Designing a minibinder against bacterial ribosomal protein uL5

The target, large ribosomal subunit protein uL5: MSRLKKLYTEEIRKTLQDKFQYENVMQIPVLKKIVISMGLAEAAKDKNLFQAHLEELAVISSQKPLVTRARNSIAGFKLREGQGIGAKVTLRGIRMYDFMDRFCNIVSPRIRDFRGFSCKGDGRGCYSFGLDDQQIFPEVDLDRVKRSQGMNITWVTTAQTDAECLTLLECMGLRFKKAQ

The 65-residue starting binder: MELFYKLSEEVSVLFKWNGKTLYGYVYYNGKEYFSFEYSPRDGYLSEETIDIALDHVEDELRELQ

The two are predicted to dock like this:
């Protein structure tokens, strides 16, 4: 069992229950998945660079990424036209908790000019954060990095409010900015 | 190898496996909505590989409203 999964089960659930006073245990928020994505439209012009970024994402996440392609609009639906080429990894279970533990304790302190994560969620129990540079991950071999590549990390939770979502993530190790 | 899944009256998925890479094509009412590819590290078209691909399809389809 992951250290962070054990901590959630033994301590964080109780902290959440005490703070939010849920009516039943099924209401207590839990982290469902972490989605890591890279936009690679510019990198796709260079096959070697594109493959290098795919391998960087693979070592960061410990999971082989899926290559994503543009979406087309669909008549009659509220759908934005698709994105360019990118890469995506969805982490669940043990890999999710292990990544969260590494991210909170090793990676986030290395973020340039870091003052804490923004206290603004999406209002639906998810939290997203953009990174400018993959080099903050220790798994990335700095001698082999050819180009800085950003990524977006999205935490998907079962929380129904931003307050619940942010409290869960803070208990798990994300350090949020204080208001003001 | 090709695998076809009809997920609903409107949505279908065609998987094409070339021995190394799984290509996914998702159609809405017969028109391509999006595509993707996945090359599993072990090189096999396993149940896990299909699950990863379908998980991605489900995530993208949740954006439809």
């Amino acid at each position: 069992m992951s250290r962070l999964k054990k901590l959630y089960t033994e301590e964080i659930r109780k902290t959440l229950q005490d703070k939010f006073q849920y009516e039943n245990v099924m209401q207590i928020p839990v982290l469902k998945k972490i989605v890591i994505s890279m936009g690679l439209a510019e990198a796709a012009k260079d096959k070697n660079l594109f493959q290098a970024h795919l391998e960087e994402l693979a070592v960061i996440s410990s999971q082989k990424p899926l290559v994503t392609r543009a979406r087309n609009s669909i008549a009659g639906f509220k759908l934005r036209e698709g994105q360019g080429i990118g890469a995506k990894v969805t982490l669940r279970g043990i890999r999710m908790y292990d990544f969260m533990d590494r991210f909170c304790n090793i990676v986030s302190p290395r973020i340039r000019d870091f003052r804490g994560f923004s206290c603004k969620g999406d209002g639906r129990g998810c939290y997203s954060f953009g990174l400018d540079d993959q080099q903050i991950f220790p798994e990335v071999d700095l001698d082999r990095v050819k180009r800085s590549q950003g990524m977006n990390i999205t935490w998907v939770t079962t929380a129904q409010t931003d307050a619940e979502c942010l409290t869960l993530l803070e208990c798990m190790g994300l350090r949020f900015k204080k208001a003001q | 190898m090709e695998l076809f899944y009809k997920l609903s009256e409107e949505v279908s998925v065609l998987f094409k496996w070339n021995g190394k890479t799984l290509y996914g094509y998702v159609y809405y009412n017969g028109k391509e909505y999006f595509s993707f590819e996945y090359s599993p590290r072990d090189g096999y078209l396993s149940e896990e590989t299909i699950d990863i691909a379908l998980d991605h399809v489900e995530d993208e389809l949740r954006e439809l409203q």

The binder's fourth strand pairs with the target's backbone around V67 to N72, beside the greasy target side chains L66, I74, F77 and L79. The binder's helix offers acidic residues to the target's K33, R71, K88 and R92. All structures and binding effects here are computed, and only experiments could confirm them. Each candidate edits the best design so far, called the parent sequence.

Candidate 1. F36V shrinks a strand residue that rests on the target's L66. The variant's predicted grip on the target loosens. No reliable pose emerges; perhaps valine covers too little of L66 in these surroundings.

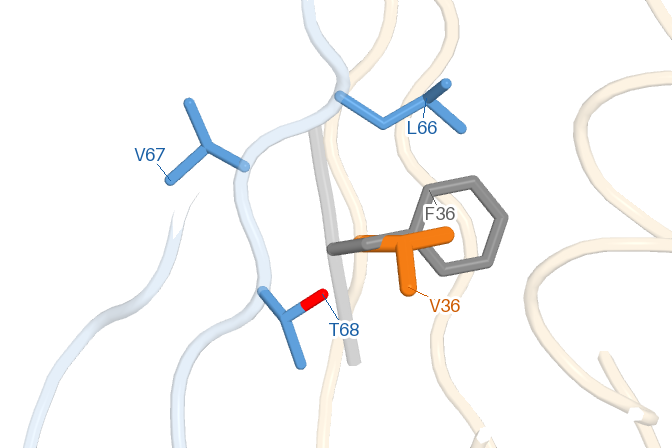
F36V near the target's L66, V67 and T68, with the old side chain gray, the new one orange and target residues blue. The close-ups each come from a single predicted structure, whose polar contacts are dashed; the description keeps to bonds found in a majority of the models.

Candidate 2. Y33Q replaces a strand tyrosine that touches the target's R71, I74 and L79 and bonds to N72 through its backbone. Predicted binding after Y33Q: reduced. The pose is uncertain, but a polar amide probably suits this greasy patch poorly.

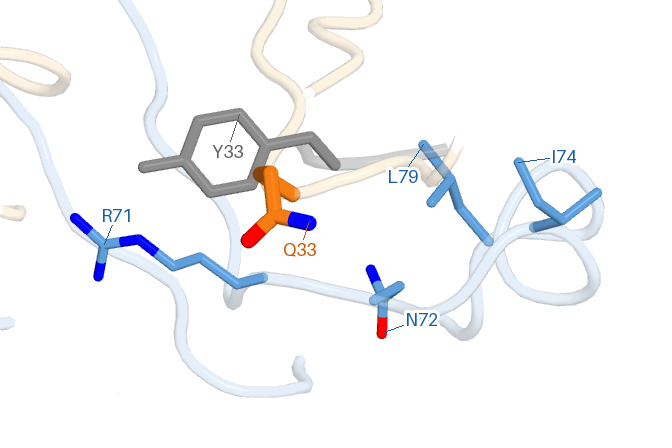
Y33Q beside the target's R71, N72, I74 and L79.

Candidate 3. S39Y enlarges a loop residue whose backbone hydrogen-bonds to the target's K64. The prediction places it far below the parent sequence. The binder finds no convincing placement, possibly because the ring does not fit where the strand ends.

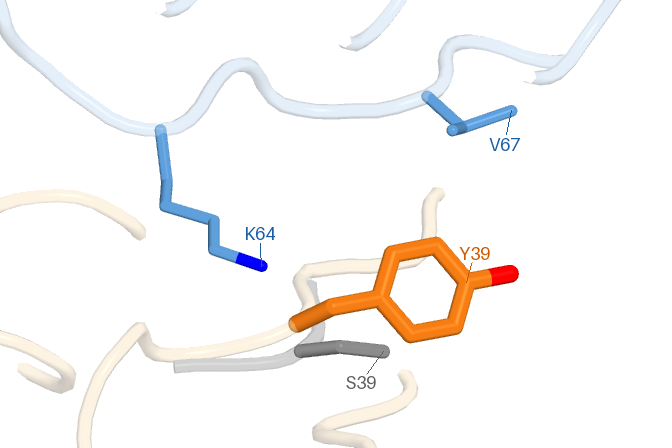
S39Y with the target's K64 and V67.

Candidate 4. R41W changes a loop arginine that only grazes the target's A58 and K64. The computed outcome is a gain, and the edit carries forward. Tryptophan lies against the target's S62, Q63 and K64. Its broad ring likely buries more surface, and it also removes a positive charge near a lysine.

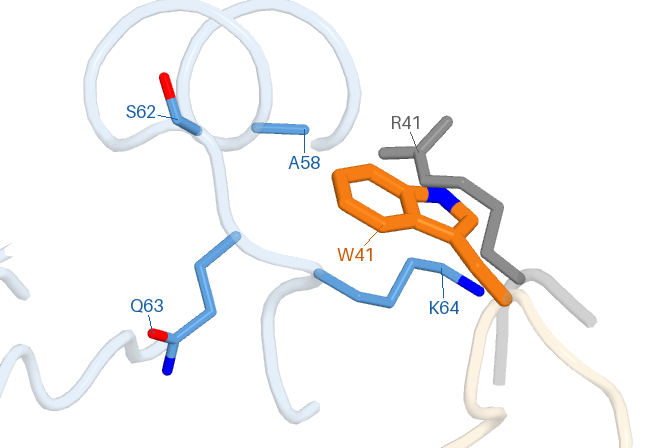
R41W with the target's A58, S62, Q63 and K64.

Candidate 5. F34W/E37Q/D55E alters a phenylalanine touching the target's R71, a strand glutamate paired with its R69, and a helix aspartate paired with its K33 and R92. Predicted effect on binding: probable impairment, and a large one. There is no dependable pose. Neutralizing E37 may contribute, but the edits cannot be separated.

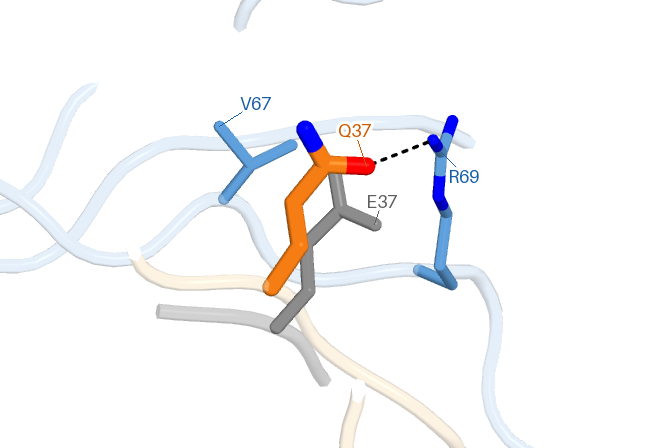
E37Q near the target's V67 and R69.

Candidate 6. Y33M/E37K/E60A replaces the tyrosine, now resting on the target's R71, and the glutamates that form salt bridges with its R69 and R71. The modelled grip loosens sharply. The placement is unresolved, though removing two acids and adding a lysine plausibly clashes with this positive surface.

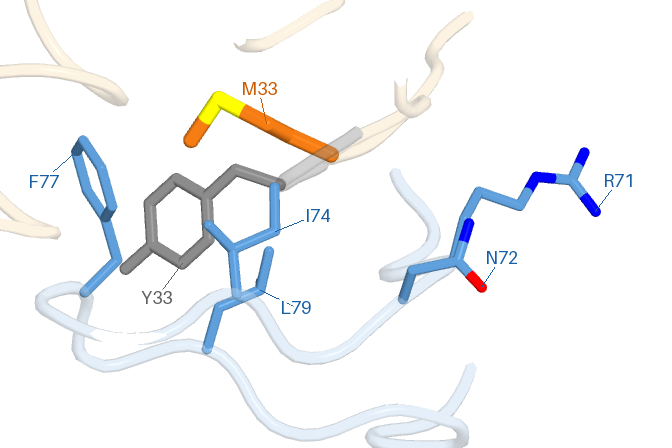
Y33M among the target's R71, N72, I74, F77 and L79.

Candidate 7. Y33I puts a branched hydrophobe in place of the same tyrosine, which touches the target's R71 and bonds to N72. Predicted binding after Y33I: about unchanged, so the parent sequence stays. Isoleucine keeps the backbone bond and contacts the target's I74 and F77, apparently an even trade.

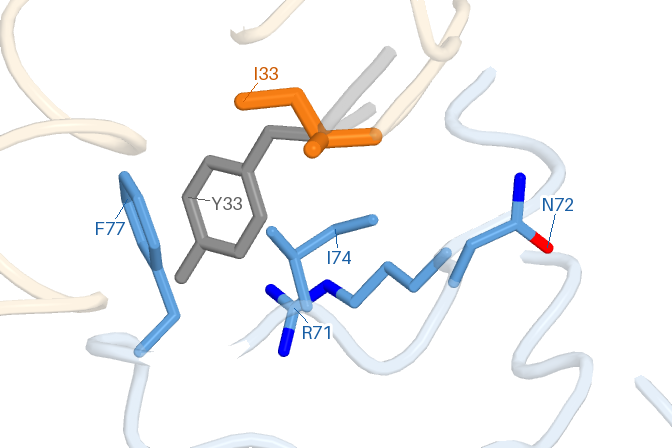
Y33I with the target's R71, N72, I74 and F77.

Candidate 8. Y33K/Y38T/E60L changes that tyrosine, a second strand tyrosine lying across the target's K64, P65 and L66, and the glutamate paired with its R71. The prediction puts it below the parent sequence. The binder shifts: its S35 backbone leaves the target's R69 for R71 and N72, and its new lysine bonds to the I74 backbone. T38 touches the target's L66 and T68, while L60 makes no lasting contact. The slipped strand pairing may explain the loss.

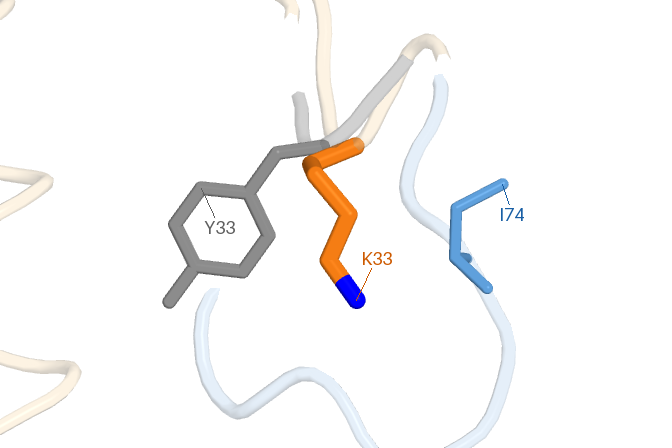
Y33K near the target's I74, with the old binder laid onto the new pose.

Candidate 9. Y38Q/D55R/D59Y replaces the tyrosine on the target's K64 to L66 and the two helix aspartates that engage its K33, K88 and R92. The computed outcome is a heavy loss, with no trustworthy pose. Stripping acids from beside these basic residues is a likely cause, though losing the Y38 ring could matter too.

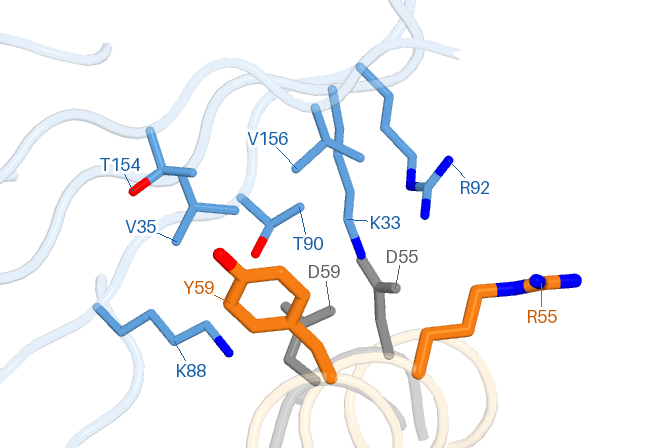
D59Y and D55R near the target's K33, K88 and R92, with the variant laid onto the earlier design's pose.

Candidate 10. E32Y/Y38M/E60Q edits a strand residue whose backbone bonds to the target's N72, the tyrosine on its K64 to L66, and the acid facing its R71. Expected effect on binding: probable impairment, by a wide margin. No firm pose is available to explain it, though candidate 8 also gives up both Y38 and E60.

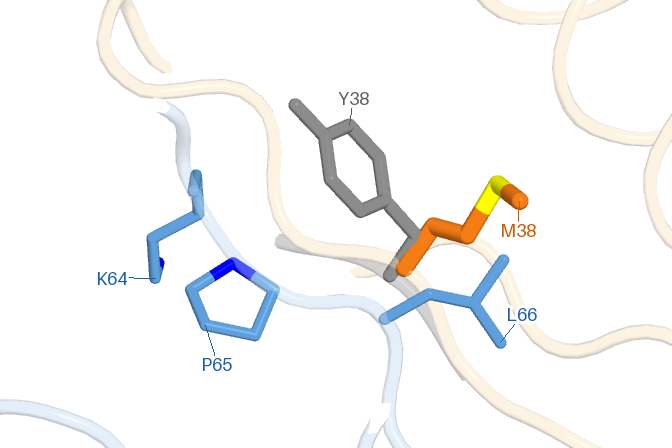
Y38M by the target's K64, P65 and L66, with the variant laid onto the earlier design's pose.

Candidate 11. S12T/Y33I/S35D changes a second-strand serine with no stable target contact, the tyrosine on the target's R71, and a serine paired with its R69 backbone. The predicted grip tightens, and all three edits carry forward. T12 still has no steady contact, while I33 touches the target's I74 and pairs with the R71 backbone. D35 keeps its backbone pairing and forms a salt bridge with the target's R71, as does the binder's E32. Since Y33I alone is neutral, the added acid is a plausible contributor, but it is never tested by itself.

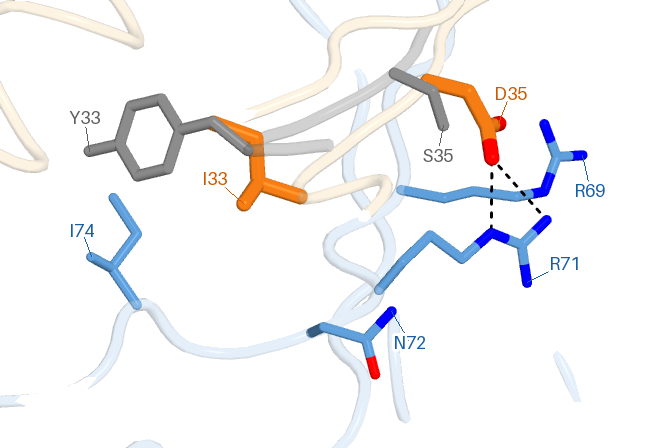
Y33I and S35D with the target's R69, R71, N72 and I74.

Candidate 12. H56F replaces a helix histidine that touches the target's L66 and T68 and hydrogen-bonds to T68 and K88. Predicted binding after H56F: greatly reduced. Phenylalanine touches all three without hydrogen bonds, and the binder's E32 and D35 lose backbone bonds to the target's N72 and T68. The larger ring may be nudging the strand out of place.

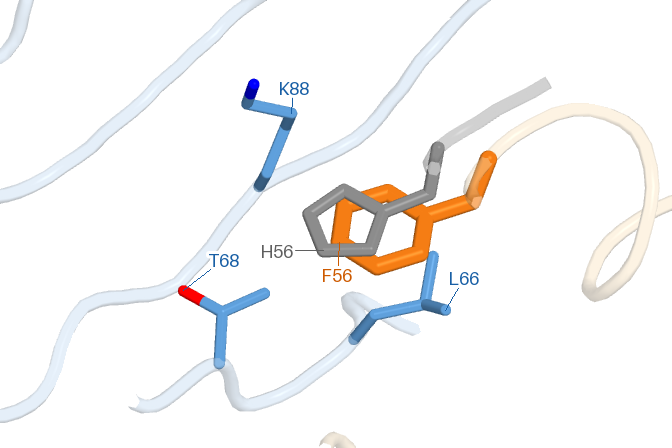
H56F against the target's L66, T68 and K88.

Candidate 13. E32L/F36V/H56V changes the glutamate paired with the target's R71, the phenylalanine on its L66 and T68, and the histidine bonded to its T68 and K88. The prediction places it far above the parent sequence, and all three edits are kept. L32 rests on the target's R71 and retains the backbone bonds to N72. Both valines touch the target's L66, and V56 also reaches K88. The binder's K31 gains contacts with the target's S73 and I74, and its I33 with F77.

The histidine's hydrogen bonds are evidently dispensable here, which points to bulk as the trouble with H56F. F36V loses alone in candidate 1, so its effect seems to depend on context. Two compact side chains may let the binder settle more snugly, though no single edit can take the credit.

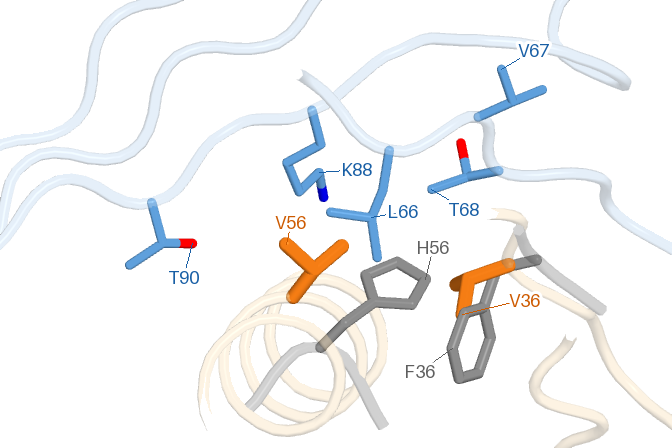
H56V and F36V with the target's L66, V67, T68, K88 and T90.

Candidate 14. W41E swaps the loop tryptophan, which covers the target's A58 and S62 to K64, for an acid. The computed outcome is a loss. Glutamate only brushes the target's K64. With both arginine and glutamate trailing tryptophan, this spot seems to reward surface coverage more than charge.

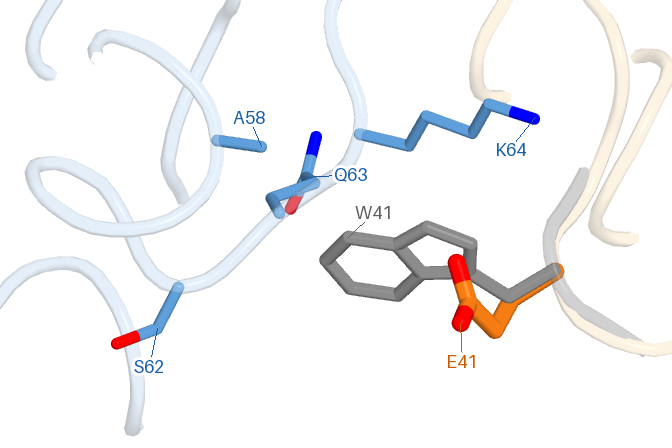
W41E near the target's A58, S62, Q63 and K64.

Candidate 15. E37R/D59T/L64F changes the acids paired with the target's R69 and K33, and a helix leucine that touches its L79 and bonds to the K78 backbone. Predicted effect on binding: probable impairment, and a severe one. R37 keeps its backbone bond to the target's V67 but sets a positive charge beside R69. T59 makes only a hydrogen bond in place of the salt bridge, and F64 moves to the target's F77, losing the K78 bond. Repulsion probably contributes, alongside these other changes.

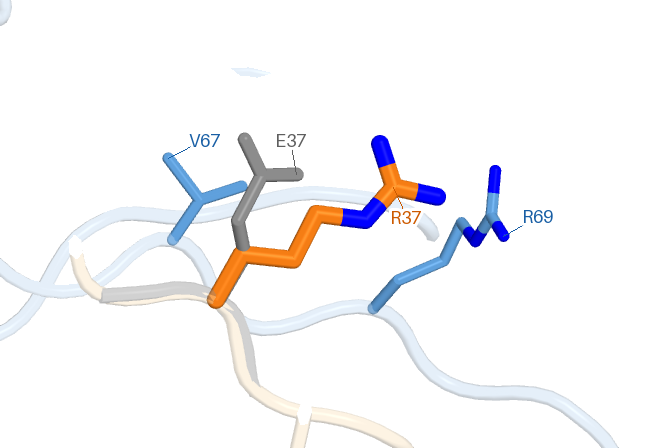
E37R beside the target's V67 and R69.

The best design is candidate 13, which carries S12T/E32L/Y33I/S35D/F36V/R41W/H56V. Its modelled interface is confident, and it is predicted to bind far better than the starting binder.

Its sequence: MELFYKLSEEVTVLFKWNGKTLYGYVYYNGKLIFDVEYSPWDGYLSEETIDIALDVVEDELRELQ

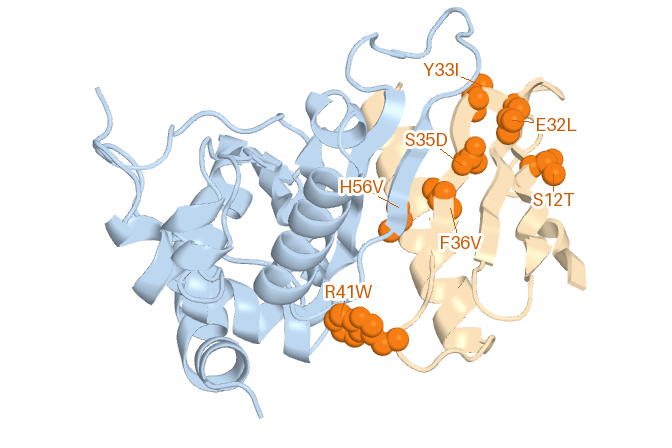
The final complex, with the target pale blue, the binder pale orange and side chains that differ from the start shown as orange spheres.

The predictions favor a binder whose positions 32, 33, 35 and 37 pair with the target's backbone from V67 to N72. Around that strand they favor hydrophobic cover: binder Y28 and I33 on the target's I74 and F77, Y38 on its K64 and L66, L64 on its L79, and a broad W41 over its S62 to K64. Compact valines at binder positions 36 and 56 suit the target's L66 when introduced together with L32.

They also favor acids facing the target's basic residues: binder D35 and E37 toward R69 and R71, D55 toward R92, D59 toward K33, and E60 and E63 toward K88. That evidence comes from contacts and combined edits, and it does not extend to every acid, since E32 can go. The changes to avoid are glutamine at binder position 33, tyrosine at 39, phenylalanine at 56, glutamate at 41, F36V alone in the starting binder and, most likely, a positive charge at 37.